The binder covers a patch of a Cystobacterineae lipoprotein made up of strands, their neighbouring loops and one face of a helix. This surface offers exposed backbone for hydrogen bonding, along with aromatic and charged side chains.

Target sequence: MTARMTLEEAQRLVQSFIRAHGGDAQASGLNAKGFGGAALGDAQVYFEHVKDSGALKCSALIYRFRDAPRPGVIDGFRDEEKKGTDAGGGKVDYETENKSLFLSRTYGVVPSEQQFKEDVDRLVEASLVWGDEVFNRVADRVIPAK

Starting design, an 81-residue minibinder: SSKSIAERYAEFYDALTEEQYMALQFIARGRGRSPKPVSERIREAFPGVSEETLAIAELFVAVYRRSGIPSPERAEEFLSQ

Predicted starting complex, target first:
């Protein structure tokens, strides 16, 4: 049983995904630090191989804040997740340093390339809904009208 | 006009209200369900916008669509390509 994914295995998965979407897998994929990303139409997806844990993290962008969000905003998105709003198999993930909100999913065991593509496609599609319909619902609930 | 496009972008970016920033990000994240050109959507969100400011706002959308990061630093990278 493989307990952790190598950078090479993660790179193969990411390149396969990019190739399946018509992208240039050689120009795209993970850099030496294990980071990569792809623009898929209106969506942005990011990949990180976490060397310490041997995990591959996939993050589909919901929204990129310019300033730290007001209190309650991130909790509003977590409440949507708890209510069962379809997150495409991901979880709400707020990255504080870059003020960026994602739907994220993590792999410890290497999935098949087909399974990976299907999973990331679902995550990406959900992220577009979360960045539009869900975002507006959360904003209306937690941000006072001006 | 002595200011570079990158300088004008940074000034535009810093001057955006929270509401304007949100509107531009929503315009950039269009799922293809709106048939309107980006310029028309920007004019709706920014009534009375000058042609110069419209061009910078369109650049914001292009920069965002390239990488998902509309910061002035990414605009400089975008313009250098």
């Amino acid at each position: 049983m493989t307990a952790r994914m190598t950078l090479e295995e993660a790179q193969r998965l990411v390149q396969s995904f990019i190739r399946a979407h018509g992208g240039d897998a050689q120009a795209s994929g993970l850099n030496a630090k294990g980071f990569g990303g792809a623009a898929l139409g209106d969506a942005q997806v990011y990949f990180e191989h976490v060397k310490d844990s041997g995990a591959l993290k996939c993050s589909a962008l919901i929204y990129r804040f310019r300033d730290a969000p007001r209190p309650g905003v991130i909790d509003g998105f977590r409440d949507e997740e708890k209510k069962g709003t379809d997150a495409g198999g991901g979880k709400v993930d707020y990255e504080t340093e870059n003020k960026s909100l994602f739907l994220s999913r993590t792999y410890g065991v290497v999935p098949s390339e087909q399974q990976f593509k299907e999973d990331v496609d679902r995550l990406v599609e959900a992220s577009l809904v979360w960045g539009d319909e869900v975002f507006n619902r959360v904003a209306d609930r937690v941000i006072p009208a001006k | 006009s002595s200011k570079s496009i990158a300088e004008r972008y940074a000034e535009f970016y810093d001057a955006l209200t929270e509401e304007q920033y949100m509107a531009l990000q929503f315009i950039a994240r269009g799922r293809g369900r709106s048939p309107k050109p980006v310029s028309e959507r920007i004019r709706e969100a920014f009534p009375g916008v000058s042609e110069e400011t419209l061009a910078i706002a369109e650049l914001f959308v292009a920069v965002y669509r390239r990488s998902g990061i509309p910061s002035p630093e990414r605009a400089e990278e975008f313009l250098s390509q």

All structures and outcomes here are computed predictions, untested by experiment.

## Candidate 1

Leu16Phe + Glu19Met leaves the binder's predicted hold on the target looser than the starting design's. Binder Leu16, in the loop before helix 2, hydrogen bonds through its backbone to target Arg66, while binder Glu19 has no steady partner. After the swaps, the binder cannot be placed reliably. The bulkier ring may disturb the loop, but the two effects cannot be separated. The starting design remains the current lead.

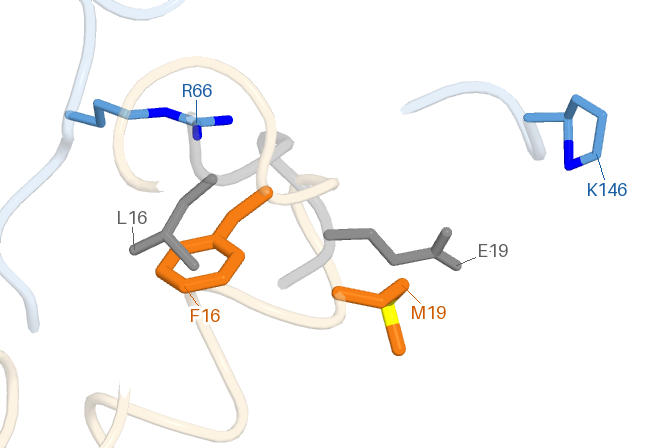
Leu16Phe + Glu19Met near target Arg66 and Lys146, with old side chains gray, new ones orange and target residues blue. Throughout, dashed lines are the polar contacts of just the one model drawn; only those that persist from model to model count as bonds in the text.

## Candidate 2

Arg29Gln sends predicted binding up and is carried forward. In helix 2, the arginine hydrogen bonds to the backbone of target Ile62 and Gly131. Glutamine keeps only the Ile62 bond, and binder Arg31 loses contact with target Leu128. Fewer contacts do not explain a gain, though a neutral amide may be cheaper to bury here than a charge.

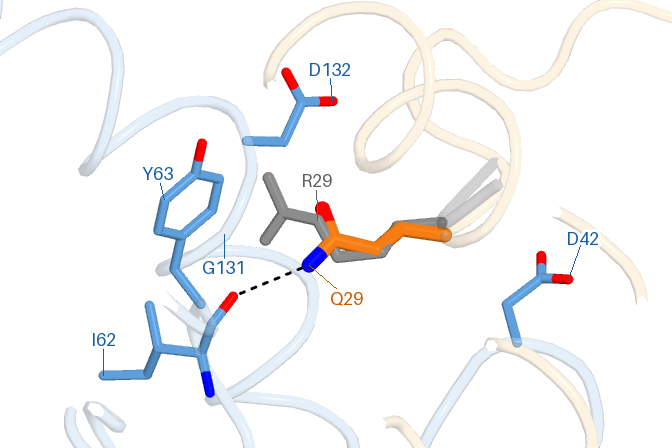
Arg29Gln near target Ile62, Tyr63 and Gly131.

## Candidate 3

With Glu18Ala + Arg65Ile, binding would probably be severely compromised. Binder Glu18 forms a salt bridge with target Arg70, and the backbone of binder Arg65, in helix 4, bonds to target Gln44. No dependable arrangement emerges for the candidate. Alanine cannot form the bridge, and branched isoleucine may strain the helix, so either could be responsible. Both are dropped.

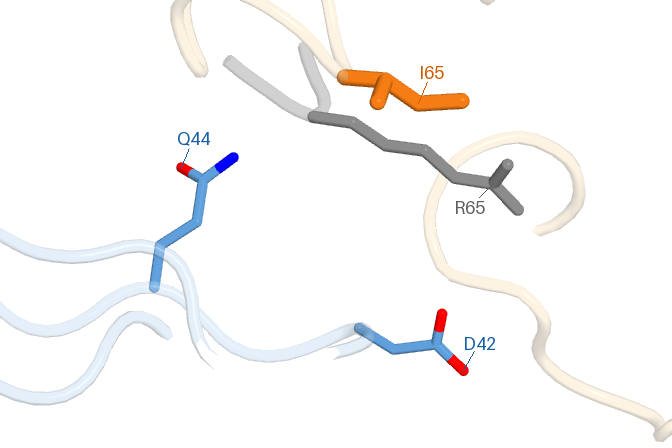
Arg65Ile beside target Asp42 and Gln44.

## Candidate 4

Phe26Arg loosens the modelled grip, so the current lead stands. The ring on helix 2 rests against target Tyr63 and Phe135, whereas arginine forms a salt bridge with target Asp132 and a hydrogen bond to Asn136. Binder Gln29, Arg31 and Arg65 each lose a contact. In this setting, the new polar links apparently fail to repay those losses.

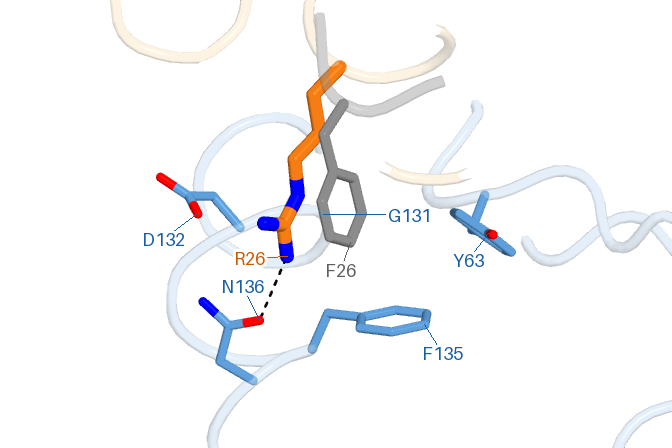
Phe26Arg among target Tyr63, Asp132, Phe135 and Asn136.

## Candidate 5

Met22Ile + Gly32Ser + Ile69Asp raises computed binding, and all three are kept. In helix 2, Met22 lies against target Tyr63 and Phe135, while isoleucine only grazes Tyr63. Binder Ser32 loses glycine's faint contact with target Asp132. In the binder loop after helix 4, Asp69 sits against target Arg64 just as isoleucine does, and binder Glu19 gains a salt bridge to target Lys146. Better charge matching may help, but no single swap can take the credit.

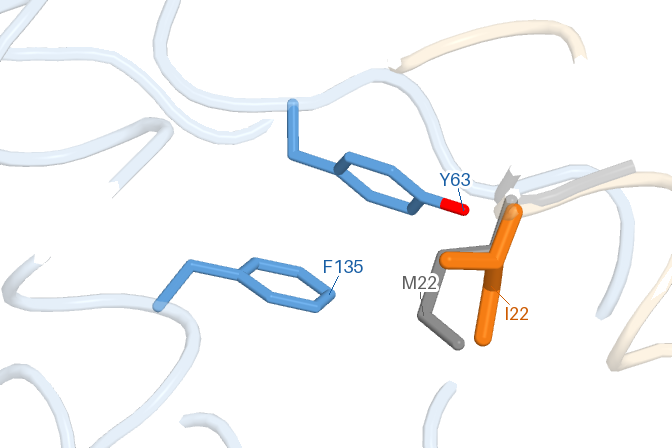
Met22Ile beside target Tyr63 and Phe135.

## Candidate 6

Making Pro70Ile would probably weaken binding sharply. The binder's proline only brushes target Arg64, yet with isoleucine the binder has no trustworthy placement. Proline restricts backbone rotation, so it may hold the neighbouring loop residues in shape for binding. It stays.

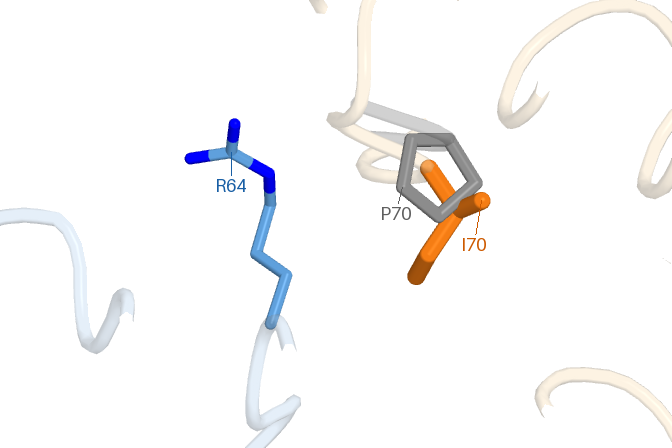
Pro70Ile next to target Arg64.

## Candidate 7

Arg65His tightens the predicted hold and joins the current lead. Both residues bond to target Gln44 through their backbone, while binder Phe26 shifts from target Phe135 to Asp132. These contacts offer no clear explanation, although a compact, mostly neutral side chain may suit this part of helix 4.

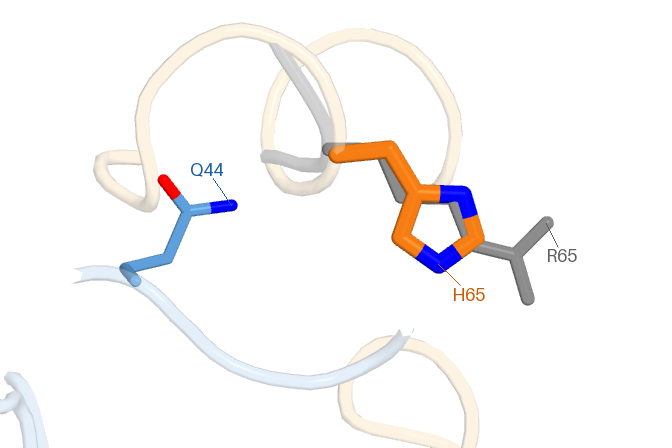
Arg65His next to target Gln44.

## Candidate 8

With Arg31Ala, expected binding is about flat against the current lead. The arginine, late in helix 2, leans on target Gly131 and Asp132. After the swap, binder Ala31 and Ser32 make backbone bonds to target Asp42, and binder Phe26 moves to target Phe135 and Asn136. The long side chain seems dispensable, but the swap is not adopted.

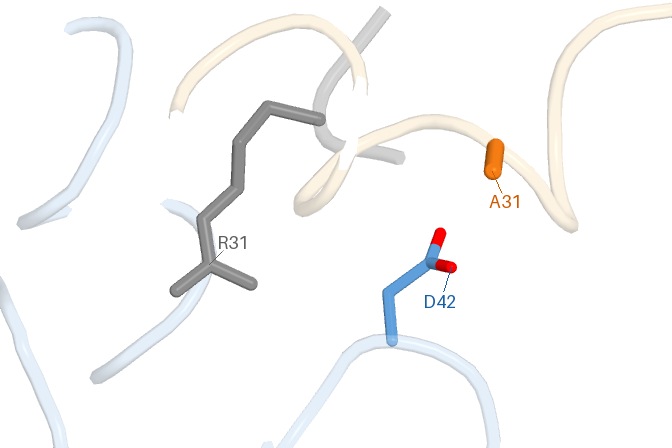
Arg31Ala near target Asp42, with the old binder overlaid on the new pose.

## Candidate 9

Gln25His + Phe26Arg would probably improve binding, and both go forward. Histidine retains glutamine's contact with target Tyr63 and its bond to the Arg64 backbone, and adds packing against Arg64. Binder Arg26 again reaches target Asp132 and Asn136, and binder Gly68 gains a backbone bond to target Gln44.

Phe26Arg alone fares poorly in candidate 4, so either His25 or the intervening swaps may make the difference. By now Phe26 has left its aromatic partners, perhaps making it cheaper to replace.

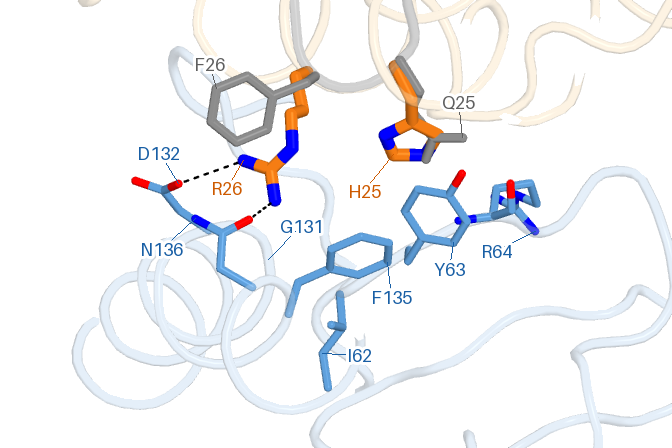
Gln25His + Phe26Arg with target Tyr63, Arg64, Asp132 and Asn136.

## Candidate 10

Ser32Ile + Tyr64Phe + Arg66Glu leaves the computed hold looser and is set aside. Isoleucine touches target Gly41 but sacrifices serine's side-chain bond to target Asp42. In helix 4, binder Phe64 stays against target Leu61 without tyrosine's backbone bond to target Gln44, and binder Glu66 loses arginine's light touch on that residue. Binder Arg26 also loses its salt bridge. The thinner polar network is a plausible cause.

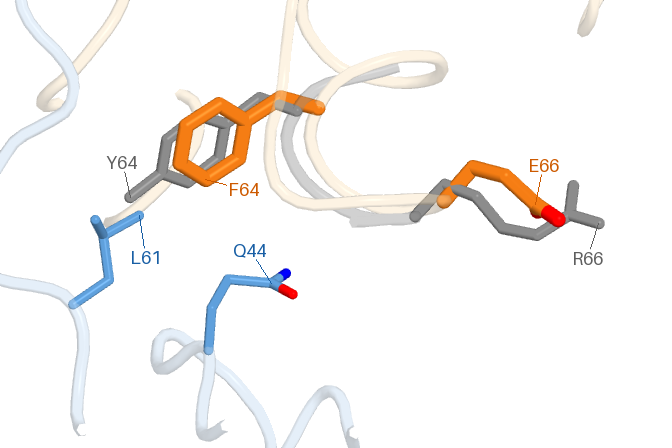
Tyr64Phe + Arg66Glu near target Gln44 and Leu61.

## Candidate 11

Arg33Val + Gly68Pro sends predicted binding far down, and neither is kept. Binder Arg33 rests on target Asp42 and bonds to it through the backbone, while the backbone of binder Gly68 bonds to target Gln44 and Arg64. The candidate finds no convincing position. Proline lacks an amide hydrogen and cannot adopt many of glycine's shapes, making it a natural suspect, though valine may contribute.

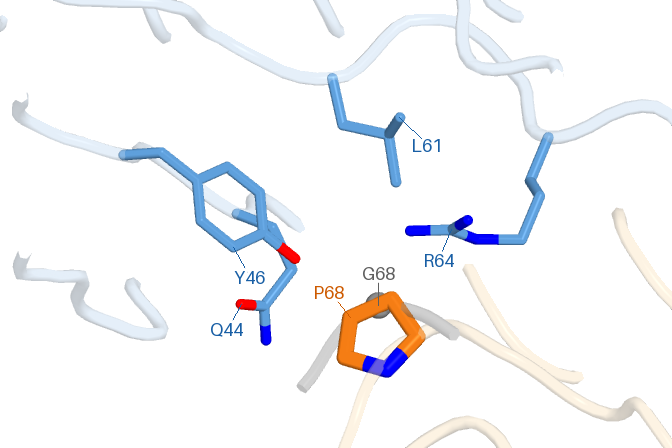
Gly68Pro among target Gln44, Tyr46, Leu61 and Arg64.

## Candidate 12

With Thr17Ser + Gly30Ser, binding would probably be stronger, and the pair enters the current lead. Before and after, binder position 17, in a loop, merely skims target Arg66, and position 30, in helix 2, skims target Asp42. The contacts do not account for the gain.

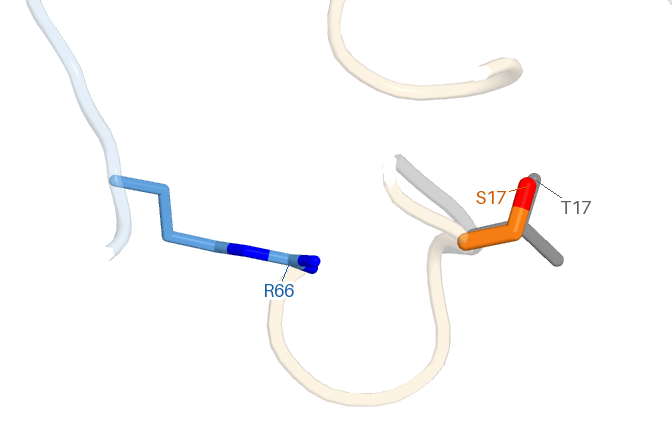
Thr17Ser beside target Arg66.

## Candidate 13

His25Gln + His65Arg + Arg66Ala slackens the modelled hold, leaving the current lead in place. Binder position 25 stops packing against target Arg64, position 65 keeps its backbone bond to target Gln44, and position 66 loses its glancing contact there. Binder Arg33 also gives up its backbone bond to target Asp42. These losses may matter, but blame cannot be divided from this candidate alone.

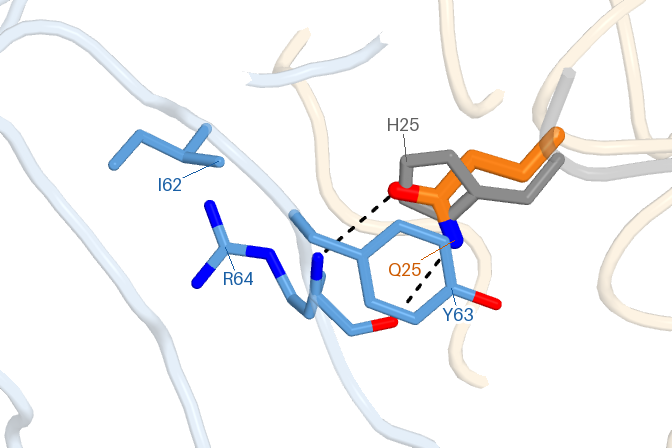
His25Gln with target Ile62, Tyr63 and Arg64.

## Candidate 14

His65Arg alone brings expected binding steeply down and is discarded. The backbone bond to target Gln44 survives, and binder Arg26 gains contact with target Phe135. However, binder His25 no longer packs against target Arg64, and binder Arg33 loses its backbone bond to target Asp42. As in candidate 7, histidine is preferred, possibly because it affects how the whole binder sits.

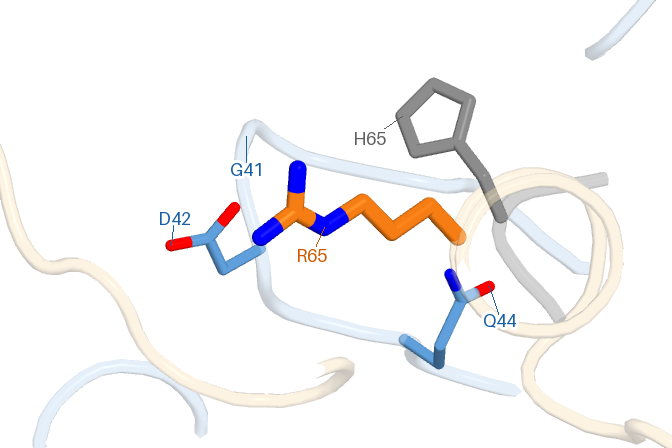
His65Arg near target Gly41, Asp42 and Gln44.

## Candidate 15

His25Gln + His65Arg would probably impair binding, so both histidines stay. As in candidate 13, binder position 25 loses its packing against target Arg64, and binder Arg33 its backbone bond to target Asp42, so the decline does not require Arg66Ala. The penalty is smaller than for His65Arg alone, suggesting that the effects at positions 25 and 65 depend on each other.

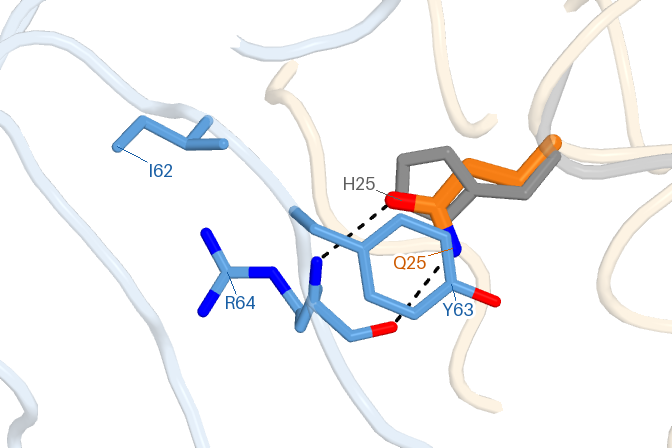
His25Gln beside target Ile62, Tyr63 and Arg64.

## Candidate 16

Gln29Thr + Gly68Thr leaves the predicted hold much looser and is not taken up. Binder Gln29 bonds to the backbone of target Ile62, and the backbone of binder Gly68 to target Arg64. With the threonines, the binder's placement becomes uncertain. Threonine may be too short at the first site, too bulky at the second, or both.

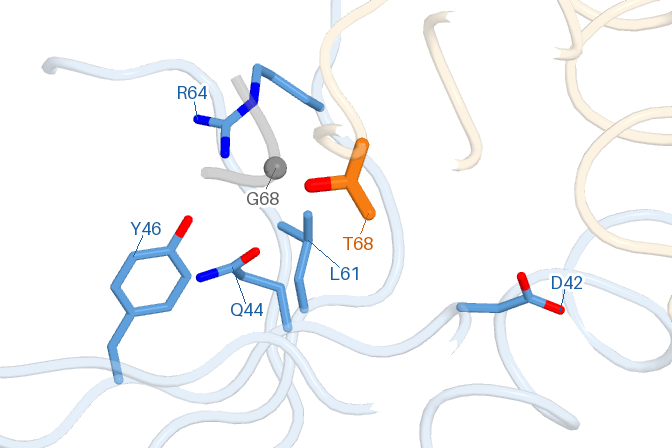
Gly68Thr among target Gln44, Tyr46 and Arg64.

## What the target asks of a binder

The best design overall is candidate 12, predicted to bind far better than the start. It carries Thr17Ser + Met22Ile + Gln25His + Phe26Arg + Arg29Gln + Gly30Ser + Gly32Ser + Arg65His + Ile69Asp.

Final sequence: SSKSIAERYAEFYDALSEEQYIALHRIAQSRSRSPKPVSERIREAFPGVSEETLAIAELFVAVYHRSGDPSPERAEEFLSQ

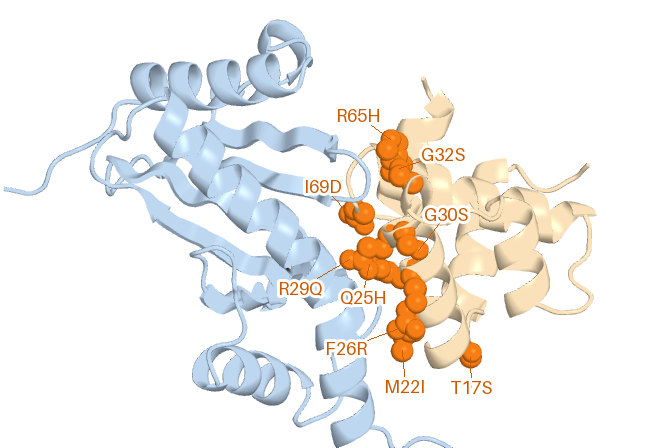
The final complex, with the target pale blue, the binder pale orange and side chains that differ from the start as orange spheres.

Along binder helix 2, the predictions favor side chains that pack closely or reach target backbone. The rings of Tyr21 and His25 do both, at target Tyr63 and Arg64. Neutral Gln29 bonds to target Ile62, and hydrophobic Ile22 meets target Phe135. Polar partners surround this centre: acidic Glu18 for target Arg70, Arg26 for target Asn136, and the Ser32 hydroxyl, Arg33 charge and backbone of positions 31 to 33 for target Asp42. Binder Tyr13 and Leu16 hold target Arg66. Some of these roles, including those of Tyr13 and Tyr21, rest on modelled contacts alone.

In binder helix 4 and the following loop, the predictions favor histidine over arginine at 65 and proline over isoleucine at 70, each supported by a single swap. The favored design also sets aromatic Tyr64 against target Leu61, the Ser67 backbone at target Tyr46, and small Gly68 and acidic Asp69 at target Arg64.

They argue against arginine at binder positions 29 and 65 and, less certainly because the swaps come in groups, against enlarging Gly68 or removing the Glu18 charge or Ser32 hydroxyl. Arginine at 26 is favored only in company with other swaps, so it is best judged together with its neighbours.